# Design review: a nanobody against a KTSC domain-containing protein

The target was a KTSC domain-containing protein from Flavobacteriaceae, possibly a single domain of it.

Target sequence: MKAMRWVTYPLSQPEESGLYVVNFKTHNVYMTVLSFFDKNTKKWYDSNDREKLIEGINAFNPFKITYYVHP

Starting nanobody sequence: EVQLVESGGGVVQPGGSLRLSCAASGFTDGYIIDYWYRQAAGIERELIASIDSDGITNYVDSVKGRFTISRDNSENTMYLQMNSLRAEDTGLYYCARLIIIFEGEETGKAPAYKYWGQGTLVTVSS

The predicted pose of the binder on its target:
């Protein structure tokens, strides 16, 4: 696998609620993480805490993630 | 199955330097993003730096210009070079690895696995 495939947000949106790889910007920083998208509210949340919003999403990879956190 | 082991933590004076290592074992193929997090007493774990499979690095503002993340693929080891250390840099430093397996998915879905190290303590004390 080579470069990450990015789809620009909010120009495009995920078709389903679920986990996605996202790029977000906070201040002058870009970060790539997993985030949960809720298609009903159109908001993105921390992958481990559905009460923590992640703002500044500028792109996502369109593959829906099945997430496994190894203890 | 992946295991991550951090090392290199210790006690330093303000303005000093440390180099942390994160040795990975049990490597599997996939798109990899490696992270450094830190956790000071009484606060939540904070993402501070990342390096992806493309070699693209990112840092939070509080460490940008002072910390450098890097990776040696031949040794399956990631590093965090920490310079100009400050008292507020004190905390437990964890490495993490996110592995995304895009191959083998036909329907636009991919499994992802995240692994954590045990942490290495950095104390910046005047």
């Amino acid at each position: 696998m080579k470069a990450m495939r990015w789809v620009t947000y909010p120009l495009s949106q995920p078709e389903e609620s679920g986990l996605y790889v996202v790029n977000f910007k906070t201040h002058n920083v870009y970060m790539t993480v997993l985030s949960f998208f809720d298609k009903n509210t159109k908001k993105w949340y921390d992958s481990n805490d559905r009460e923590k919003l992640i703002e500044g999403i500028n792109a996502f990879n369109p593959f829906k993630i099945t997430y496994y956190v190894h203890p | 199955e992946v295991q991550l082991v951090e090392s290199g933590g210790g006690v330093v004076q303000p303005g000093g330097s440390l180099r942390l290592s994160c040795a990975a074992s049990g490597f599997t193929d996939g798109y990899i993003i490696d992270y450094w997090y830190r956790q000071a007493a009484g606060i939540e774990r904070e993402l501070i730096a990342s390096i992806d499979s493309d070699g693209i690095t990112n840092y939070v503002d509080s460490v940008k210009g002072r910390f450098t993340i890097s990776r040696d693929n031949s040794e399956n080891t990631m590093y965090l070079q920490m310079n100009s250390l400050r008292a507020e840099d004190t905390g437990l430093y964890y490495c993490a690895r996110l592995i995304i397996i895009f191959e083998g998915e036909e329907t636009g879905k991919a499994p992802a696995y995240k692994y954590w190290g045990q942490g290495t303590l950095v104390t910046v004390s005047s």

All structures and outcomes described here were computed predictions, and none was checked by experiment.

## The CDR3 strand and the CDR1 and CDR2 contacts

Following Tyr113Met + Tyr115Gln, predicted binding to the target was greatly reduced. In the starting design, these CDR3 tyrosines had rested against target Tyr68 and His70, respectively. The candidate could not be placed reliably, so lost ring packing was only a plausible explanation. The starting sequence remained the working design.

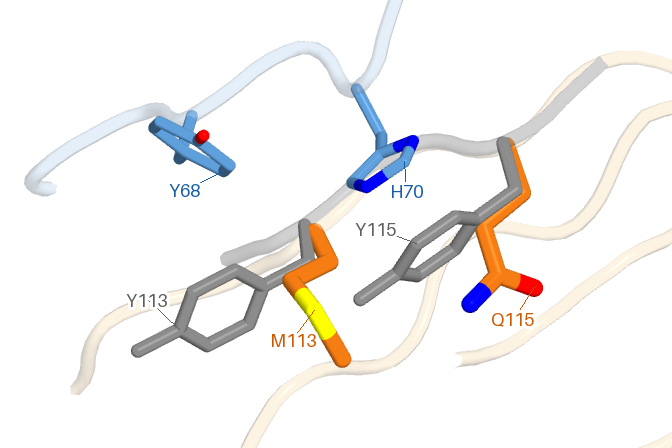
Tyr113Met + Tyr115Gln is laid onto the earlier pose, with old side chains in gray, new ones in orange, and target Tyr68 and His70 in blue. Only one of the repeated predictions is pictured each time, with dashes for its possible hydrogen bonds; a bond that most other predictions lack is treated as absent in the text.

Set against the working design, Tyr35Phe + Lys114His was far inferior in predicted binding. Binder Tyr35 in CDR1 had hydrogen-bonded to the backbone of target Thr32, which phenylalanine's side chain cannot do. Binder Lys114 had lain against target Tyr67 while pairing its backbone with target Tyr68 and His70. No dependable pose emerged, and either substitution could have been responsible.

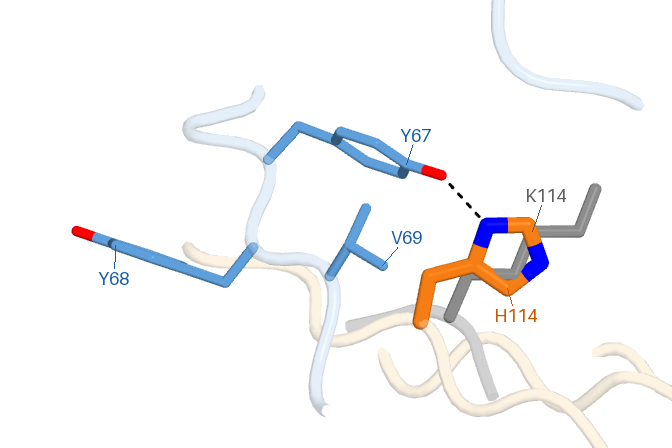
Lys114His is shown with target Tyr67, Tyr68 and Val69.

The modelled interaction suffered with Asp54Phe + Gly108Asn. In CDR2, Phe54 touched target Ala3 as the aspartate had. In CDR3, Asn108 kept the backbone bond to target Lys64 and added contact with target Phe63. Meanwhile, the binder's own Lys64 lost its hydrogen bond to the backbone of target Asn28. These small changes did not clearly explain the decline.

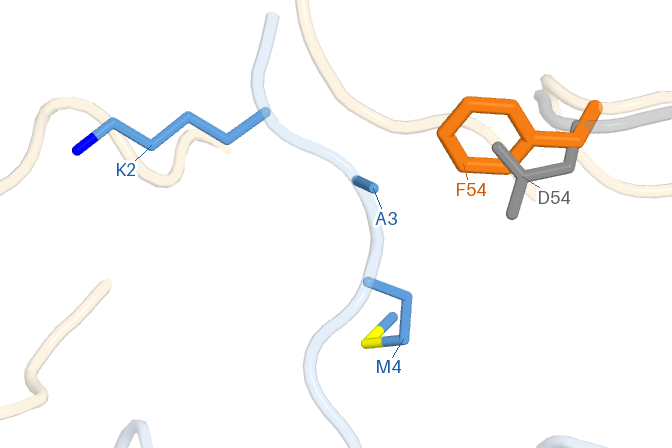
Asp54Phe is shown beside target Lys2, Ala3 and Met4.

After Tyr31Thr + Ala112Thr, predicted binding fell sharply and the pose became uncertain. Binder Tyr31 had covered target Lys2 and Met4, and the backbone of binder Ala112 had paired with target Thr66 and Tyr68. Threonine may have been too short at the first position or too bulky at the second.

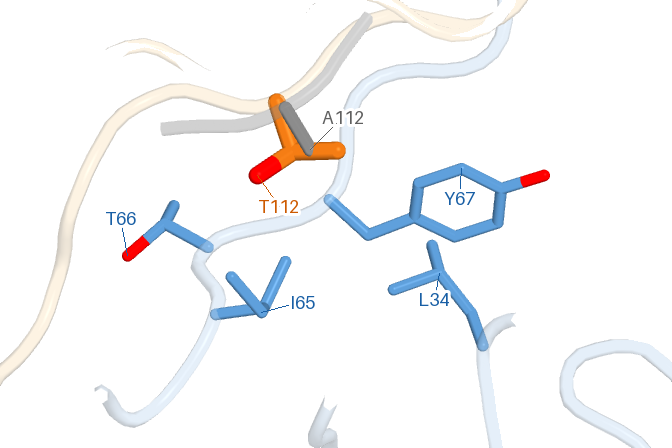
Ala112Thr is laid onto the earlier pose among target Leu34, Ile65, Thr66 and Tyr67.

## CDR3 along target Asn61 to His70

The Gly108Trp + Lys114Leu candidate was inferior to the working design in computed binding. Both positions kept their backbone bonds, Leu114 still met target Tyr67, and Trp108 added packing against target Pro62 and Phe63. The contacts therefore offered no explanation, although glycine's flexibility or lysine's charge may have mattered.

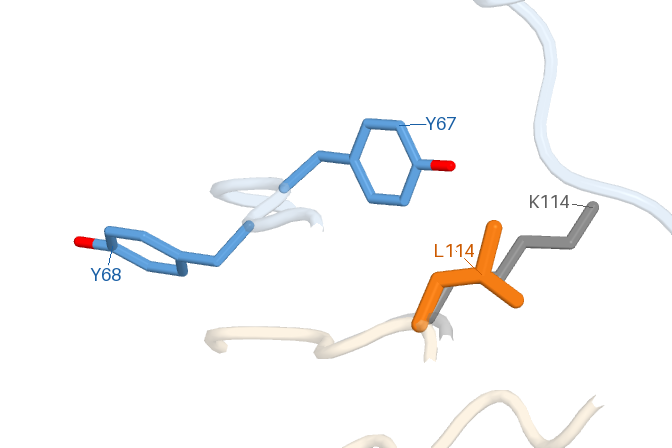
Lys114Leu is shown with target Tyr67 and Tyr68.

The predicted interaction also suffered with Phe102Tyr + Gly108Tyr. Binder Phe102 had contacted target Met4, Asn61 and Phe63; tyrosine gave up Met4 and added a hydrogen bond to Asn61. Binder Tyr108 gained a hydrogen bond to target Arg5 and packing against Arg5, Pro62 and Phe63, while binder Lys64 lost its bond to target Asn28. New polar contacts may not have repaid the cost of stripping water from the hydroxyls.

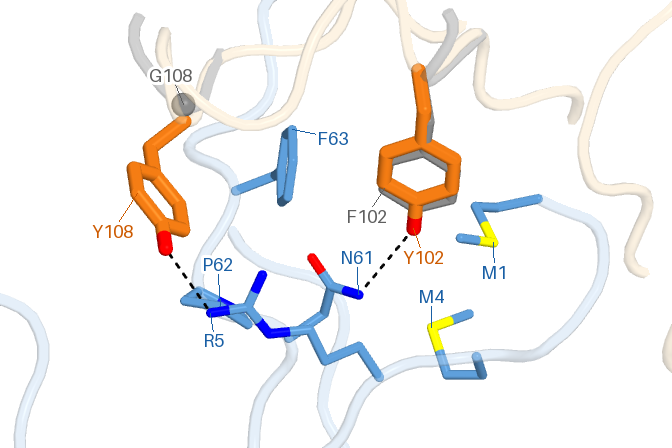
Phe102Tyr + Gly108Tyr is shown among target Met1, Met4, Arg5, Asn61, Pro62 and Phe63.

Following Gly108Tyr + Lys114Asp, expected binding was greatly reduced. Both original residues had made backbone bonds to the target, and the candidate had no trustworthy pose. Because Tyr108 had allowed a pose in the preceding candidate, suspicion fell on Asp114, whose short, charged side chain seemed a poor replacement for lysine's long hydrocarbon stem against target Tyr67.

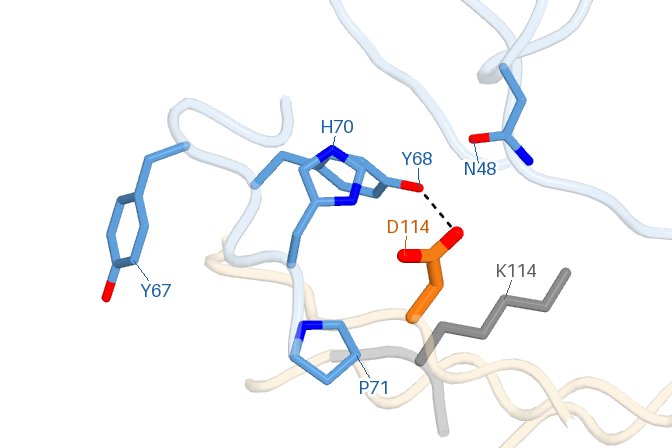
Lys114Asp is shown with target Asn48, Tyr67, Tyr68, His70 and Pro71.

Compared with the working design, Phe102Leu + Gly108Asp was far inferior in predicted binding. It removed the aromatic ring that had met target Met4, Asn61 and Phe63, and put a charge where glycine had paired with target Lys64. Either might have disturbed this patch, but the new pose was too uncertain to interpret.

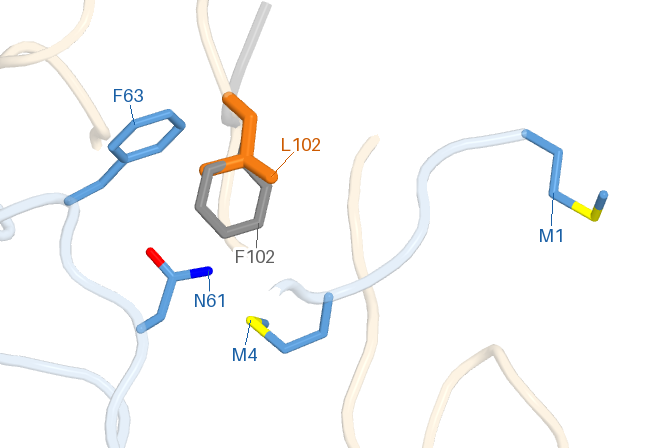
Phe102Leu is shown with target Met1, Met4, Asn61 and Phe63.

The modelled interaction benefited from Asp54Phe + Pro111Arg, and both substitutions entered the working design. Phe54 retained contact with target Ala3. Whereas Pro111 had only grazed target Thr66, Arg111 lay against target Tyr67, an aromatic partner well suited to arginine's flat, positive end.

The neighbouring strand pairing also shifted. The backbone of binder Ala112 now bonded to target Tyr67 and Val69 instead of Thr66 and Tyr68, and binder Ile100 and Ala112 both reached target Ile65. Removing proline's backbone constraint may have permitted this, although neither substitution was tested alone.

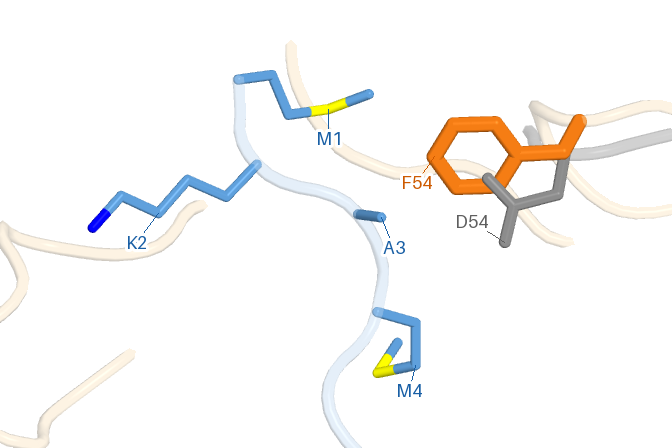
Asp54Phe is shown beside target Met1, Lys2, Ala3 and Met4.

With Gly104Trp + Ala112Ser, predicted binding dropped steeply. Gly104 had hardly reached target Phe63, and tryptophan found no lasting contact. Ser112 preserved the backbone bonds, but of alanine's packing partners, target Leu34, Ile65 and Tyr68, it kept only Ile65. This suggested that a hydroxyl was poorly suited to that hydrophobic recess, though the tryptophan may also have carried a cost.

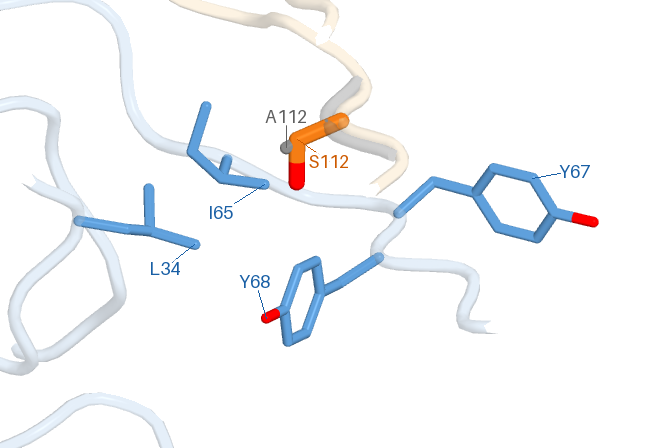
Ala112Ser is shown among target Leu34, Ile65, Tyr67 and Tyr68.

The Arg111Pro + Lys114Met candidate was predicted to bind far less well than the working design. Binder position 111 moved from target Tyr67 to Tyr68, while position 114 moved the opposite way and lost its backbone bond to target Val69. Binder Ala112 returned to its original backbone partners, and both it and Ile100 left target Ile65. This reversal, with Phe54 still present, supported a role for position 111 in setting the strand alignment.

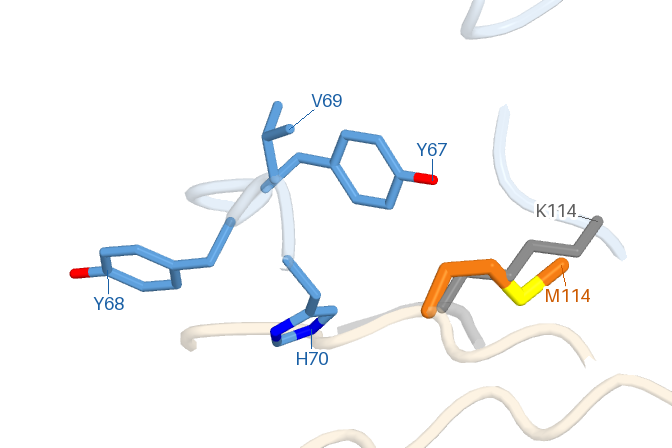
Lys114Met is shown with target Tyr67, Tyr68, Val69 and His70.

## The target's Val29 to Leu34 strand and chain ends

The computed interaction suffered heavily with Asn58Ser + Leu98Trp. In CDR2, Ser58 kept contact with target Met31 but exchanged packing against target Tyr30 for a bond to its backbone. In CDR3, Trp98 kept target Leu34 and extended to Tyr68, while binder Ala112 lost target Tyr68 and binder Ile100 lost target Ile65. The large indole may have crowded its neighbours away.

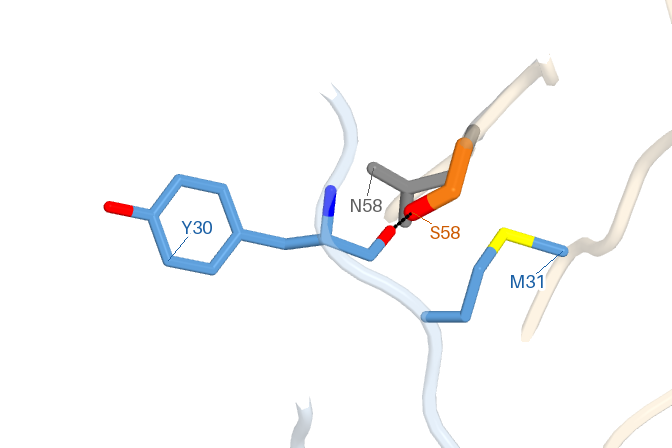
Asn58Ser is shown beside target Tyr30 and Met31.

Following Glu103Asp + Tyr115Asp, predicted binding was enhanced, and the pair was carried forward. Position 103 lost its marginal contact with target Thr66, and Asp115 only brushed target Pro71, where tyrosine had packed. Elsewhere, binder Ser53 and Phe54 gained target Met1, while binder Asn58 lost target Tyr30 and binder Ile100 lost target Ile65. The contacts at the substituted positions did not account for the gain.

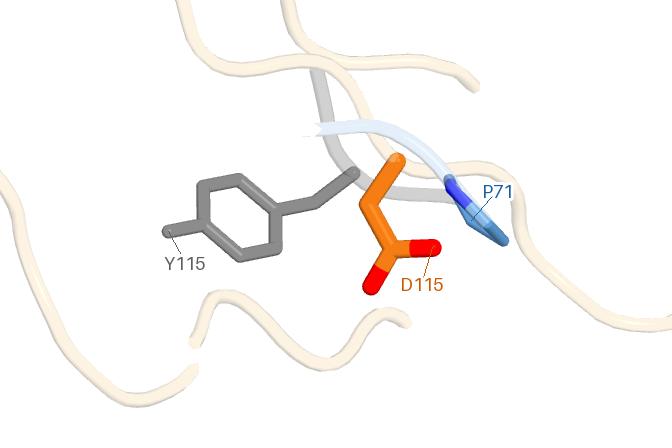
Tyr115Asp is shown next to target Pro71.

## CDR3 beside target Phe63 to Thr66

Set against the updated working design, Gly108Pro + Lys109Asp was far inferior in predicted binding and gave no reliable pose. Gly108 had paired with the backbone of target Lys64, and Lys109 had leaned on target Thr66. Proline lacks an amide hydrogen and restricts backbone angles, which made it the likelier cause.

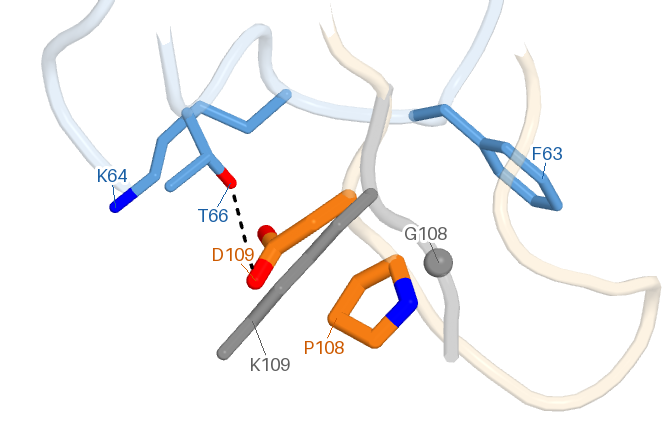
Gly108Pro + Lys109Asp is shown with target Phe63, Lys64 and Thr66.

The modelled interaction suffered greatly with Tyr35Asn + Gly108Ala. Tyr35 had bonded to the backbone of target Thr32 and packed against Val33, whereas the shorter asparagine scarcely reached either. Ala108 kept its bond to target Lys64 and added a backbone bond to Thr66 and contact with Phe63. The visible losses pointed to position 35, although alanine could not be cleared.

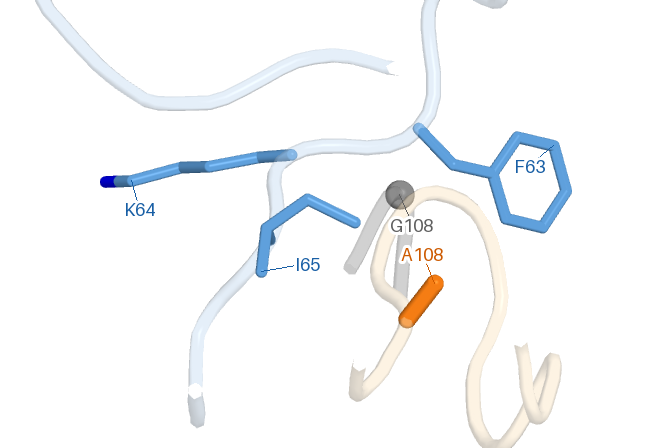
Gly108Ala is shown near target Phe63, Lys64 and Ile65, with the old binder laid onto the new pose.

After Gly108Pro + Asp115Tyr, expected binding was much reduced. Pro108 touched target Phe63 but lost the backbone bond to target Lys64, consistent with proline's missing amide hydrogen. Tyr115 regained packing against target Pro71, and binder Ser53 left target Met1. Since this also undid half of a favourable pair, proline could not take all the blame.

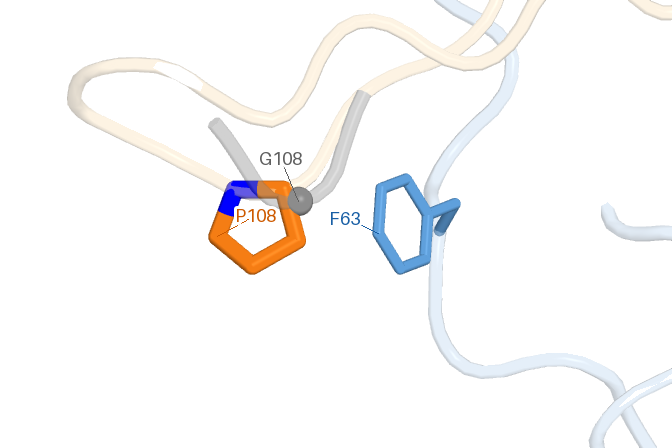
Gly108Pro is shown against target Phe63.

## CDR2, the adjoining framework and CDR3 packing

The Tyr59Phe + Lys109Asp candidate was superior in predicted binding and became the working design. Phe59, like tyrosine, only skimmed target Val29 and Met31, and Asp109 stayed against target Thr66. The gains appeared at binder framework residue Asp61, which formed a backbone bond with target His27 and packed against Asn28. Which substitution helped was unclear, but the result strengthened the case against proline in Gly108Pro + Lys109Asp.

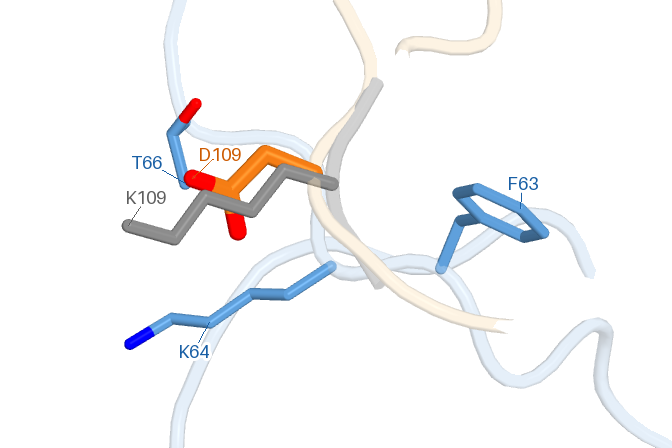
Lys109Asp is shown with target Phe63, Lys64 and Thr66.

The computed interaction was essentially unaffected by Ile100Leu + Gly104Ser, and the pair was not adopted. Leu100 met target Val21 as isoleucine had, and Ser104 stayed at the fringe of target Phe63. Binder Phe102 lost contact with target Asn61. A hydrophobic residue of the same size appeared acceptable at position 100.

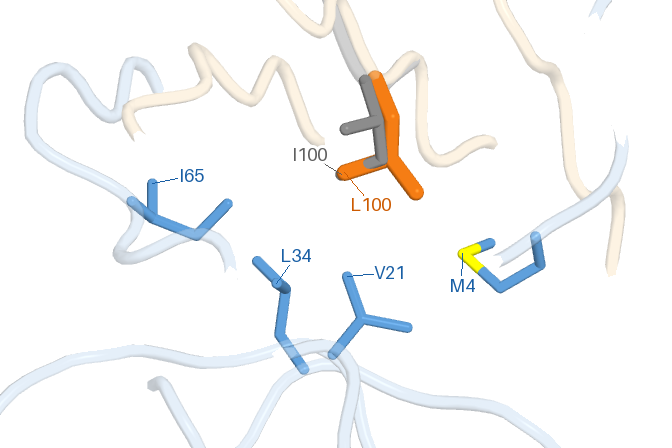
Ile100Leu is shown among target Met4, Val21, Leu34 and Ile65.

Following Asn58Asp + Leu98Phe, predicted binding was greatly reduced. Position 58 left target Val29 and Met31 to pack against Tyr30 and bond to its backbone. Phe98 kept target Leu34 and added Val21, but binder Tyr35 lost target Val33, and binder Val60 and Asp61 lost their hold on target His27. As with tryptophan, a ring at 98 may have displaced other contacts, though both candidates also altered position 58.

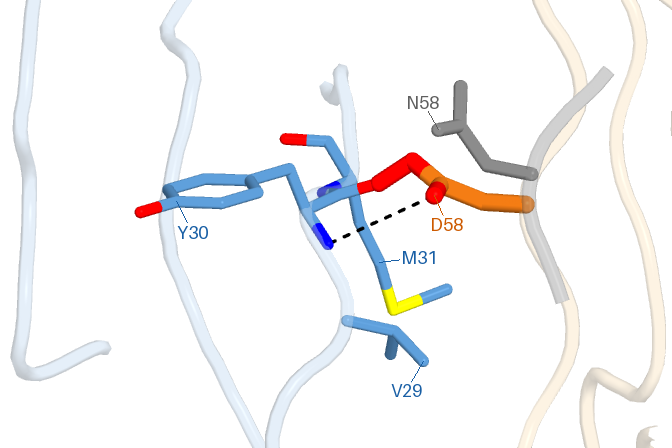
Asn58Asp is shown with target Val29, Tyr30 and Met31.

## The interface as a whole

The best design carried Asp54Phe + Tyr59Phe + Glu103Asp + Lys109Asp + Pro111Arg + Tyr115Asp and was predicted to bind far better than the starting nanobody.

Final sequence: EVQLVESGGGVVQPGGSLRLSCAASGFTDGYIIDYWYRQAAGIERELIASIDSFGITNFVDSVKGRFTISRDNSENTMYLQMNSLRAEDTGLYYCARLIIIFDGEETGDARAYKDWGQGTLVTVSS

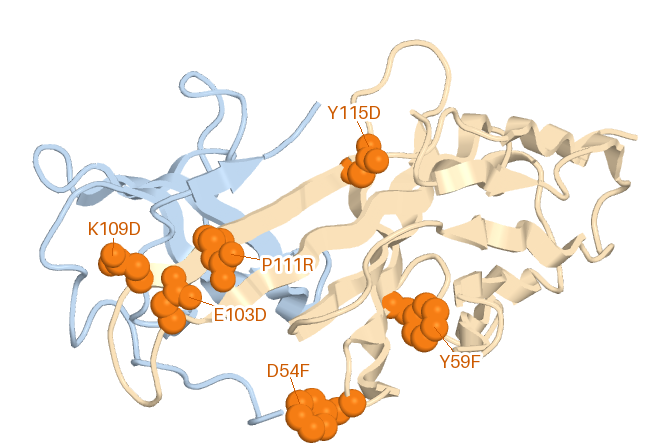
The final complex is shown with the target in pale blue, the binder in pale orange, and side chains that differ from the start as orange spheres.

The predictions favoured a CDR3 that paired its backbone with target Lys64 to Val69 through binder positions 108, 110, 112 and 114. The preferred strand had glycine at 108, arginine at 111 against target Tyr67, a small nonpolar alanine at 112 against target Ile65 and Tyr68, tyrosine at 113 and a long lysine at 114. Aspartate was accommodated at 103, 109 and 115.

Around that strand, the predictions favoured medium aliphatic side chains at binder 98 and 100 against target Leu34 and Val21, phenylalanine at 102 against target Met4 and Phe63, and aromatic rings at 31 and 54 over the target's N-terminus. Binder Tyr35 supplied the reach and hydroxyl to bond to target Thr32, binder Asn58 and Asp61 held the target's His27 to Met31 stretch, and binder Glu44 formed a salt bridge with target Lys52.

Because substitutions came in pairs, preferences at single positions remained inferences. With that limit, the predictions argued against proline at binder 108 or 111, polar or branched residues at 112, rings at 98, and replacing Tyr35, Asn58, Phe102 or Lys114. Every candidate that replaced binder Gly108 was predicted to bind less well, even when it added contacts.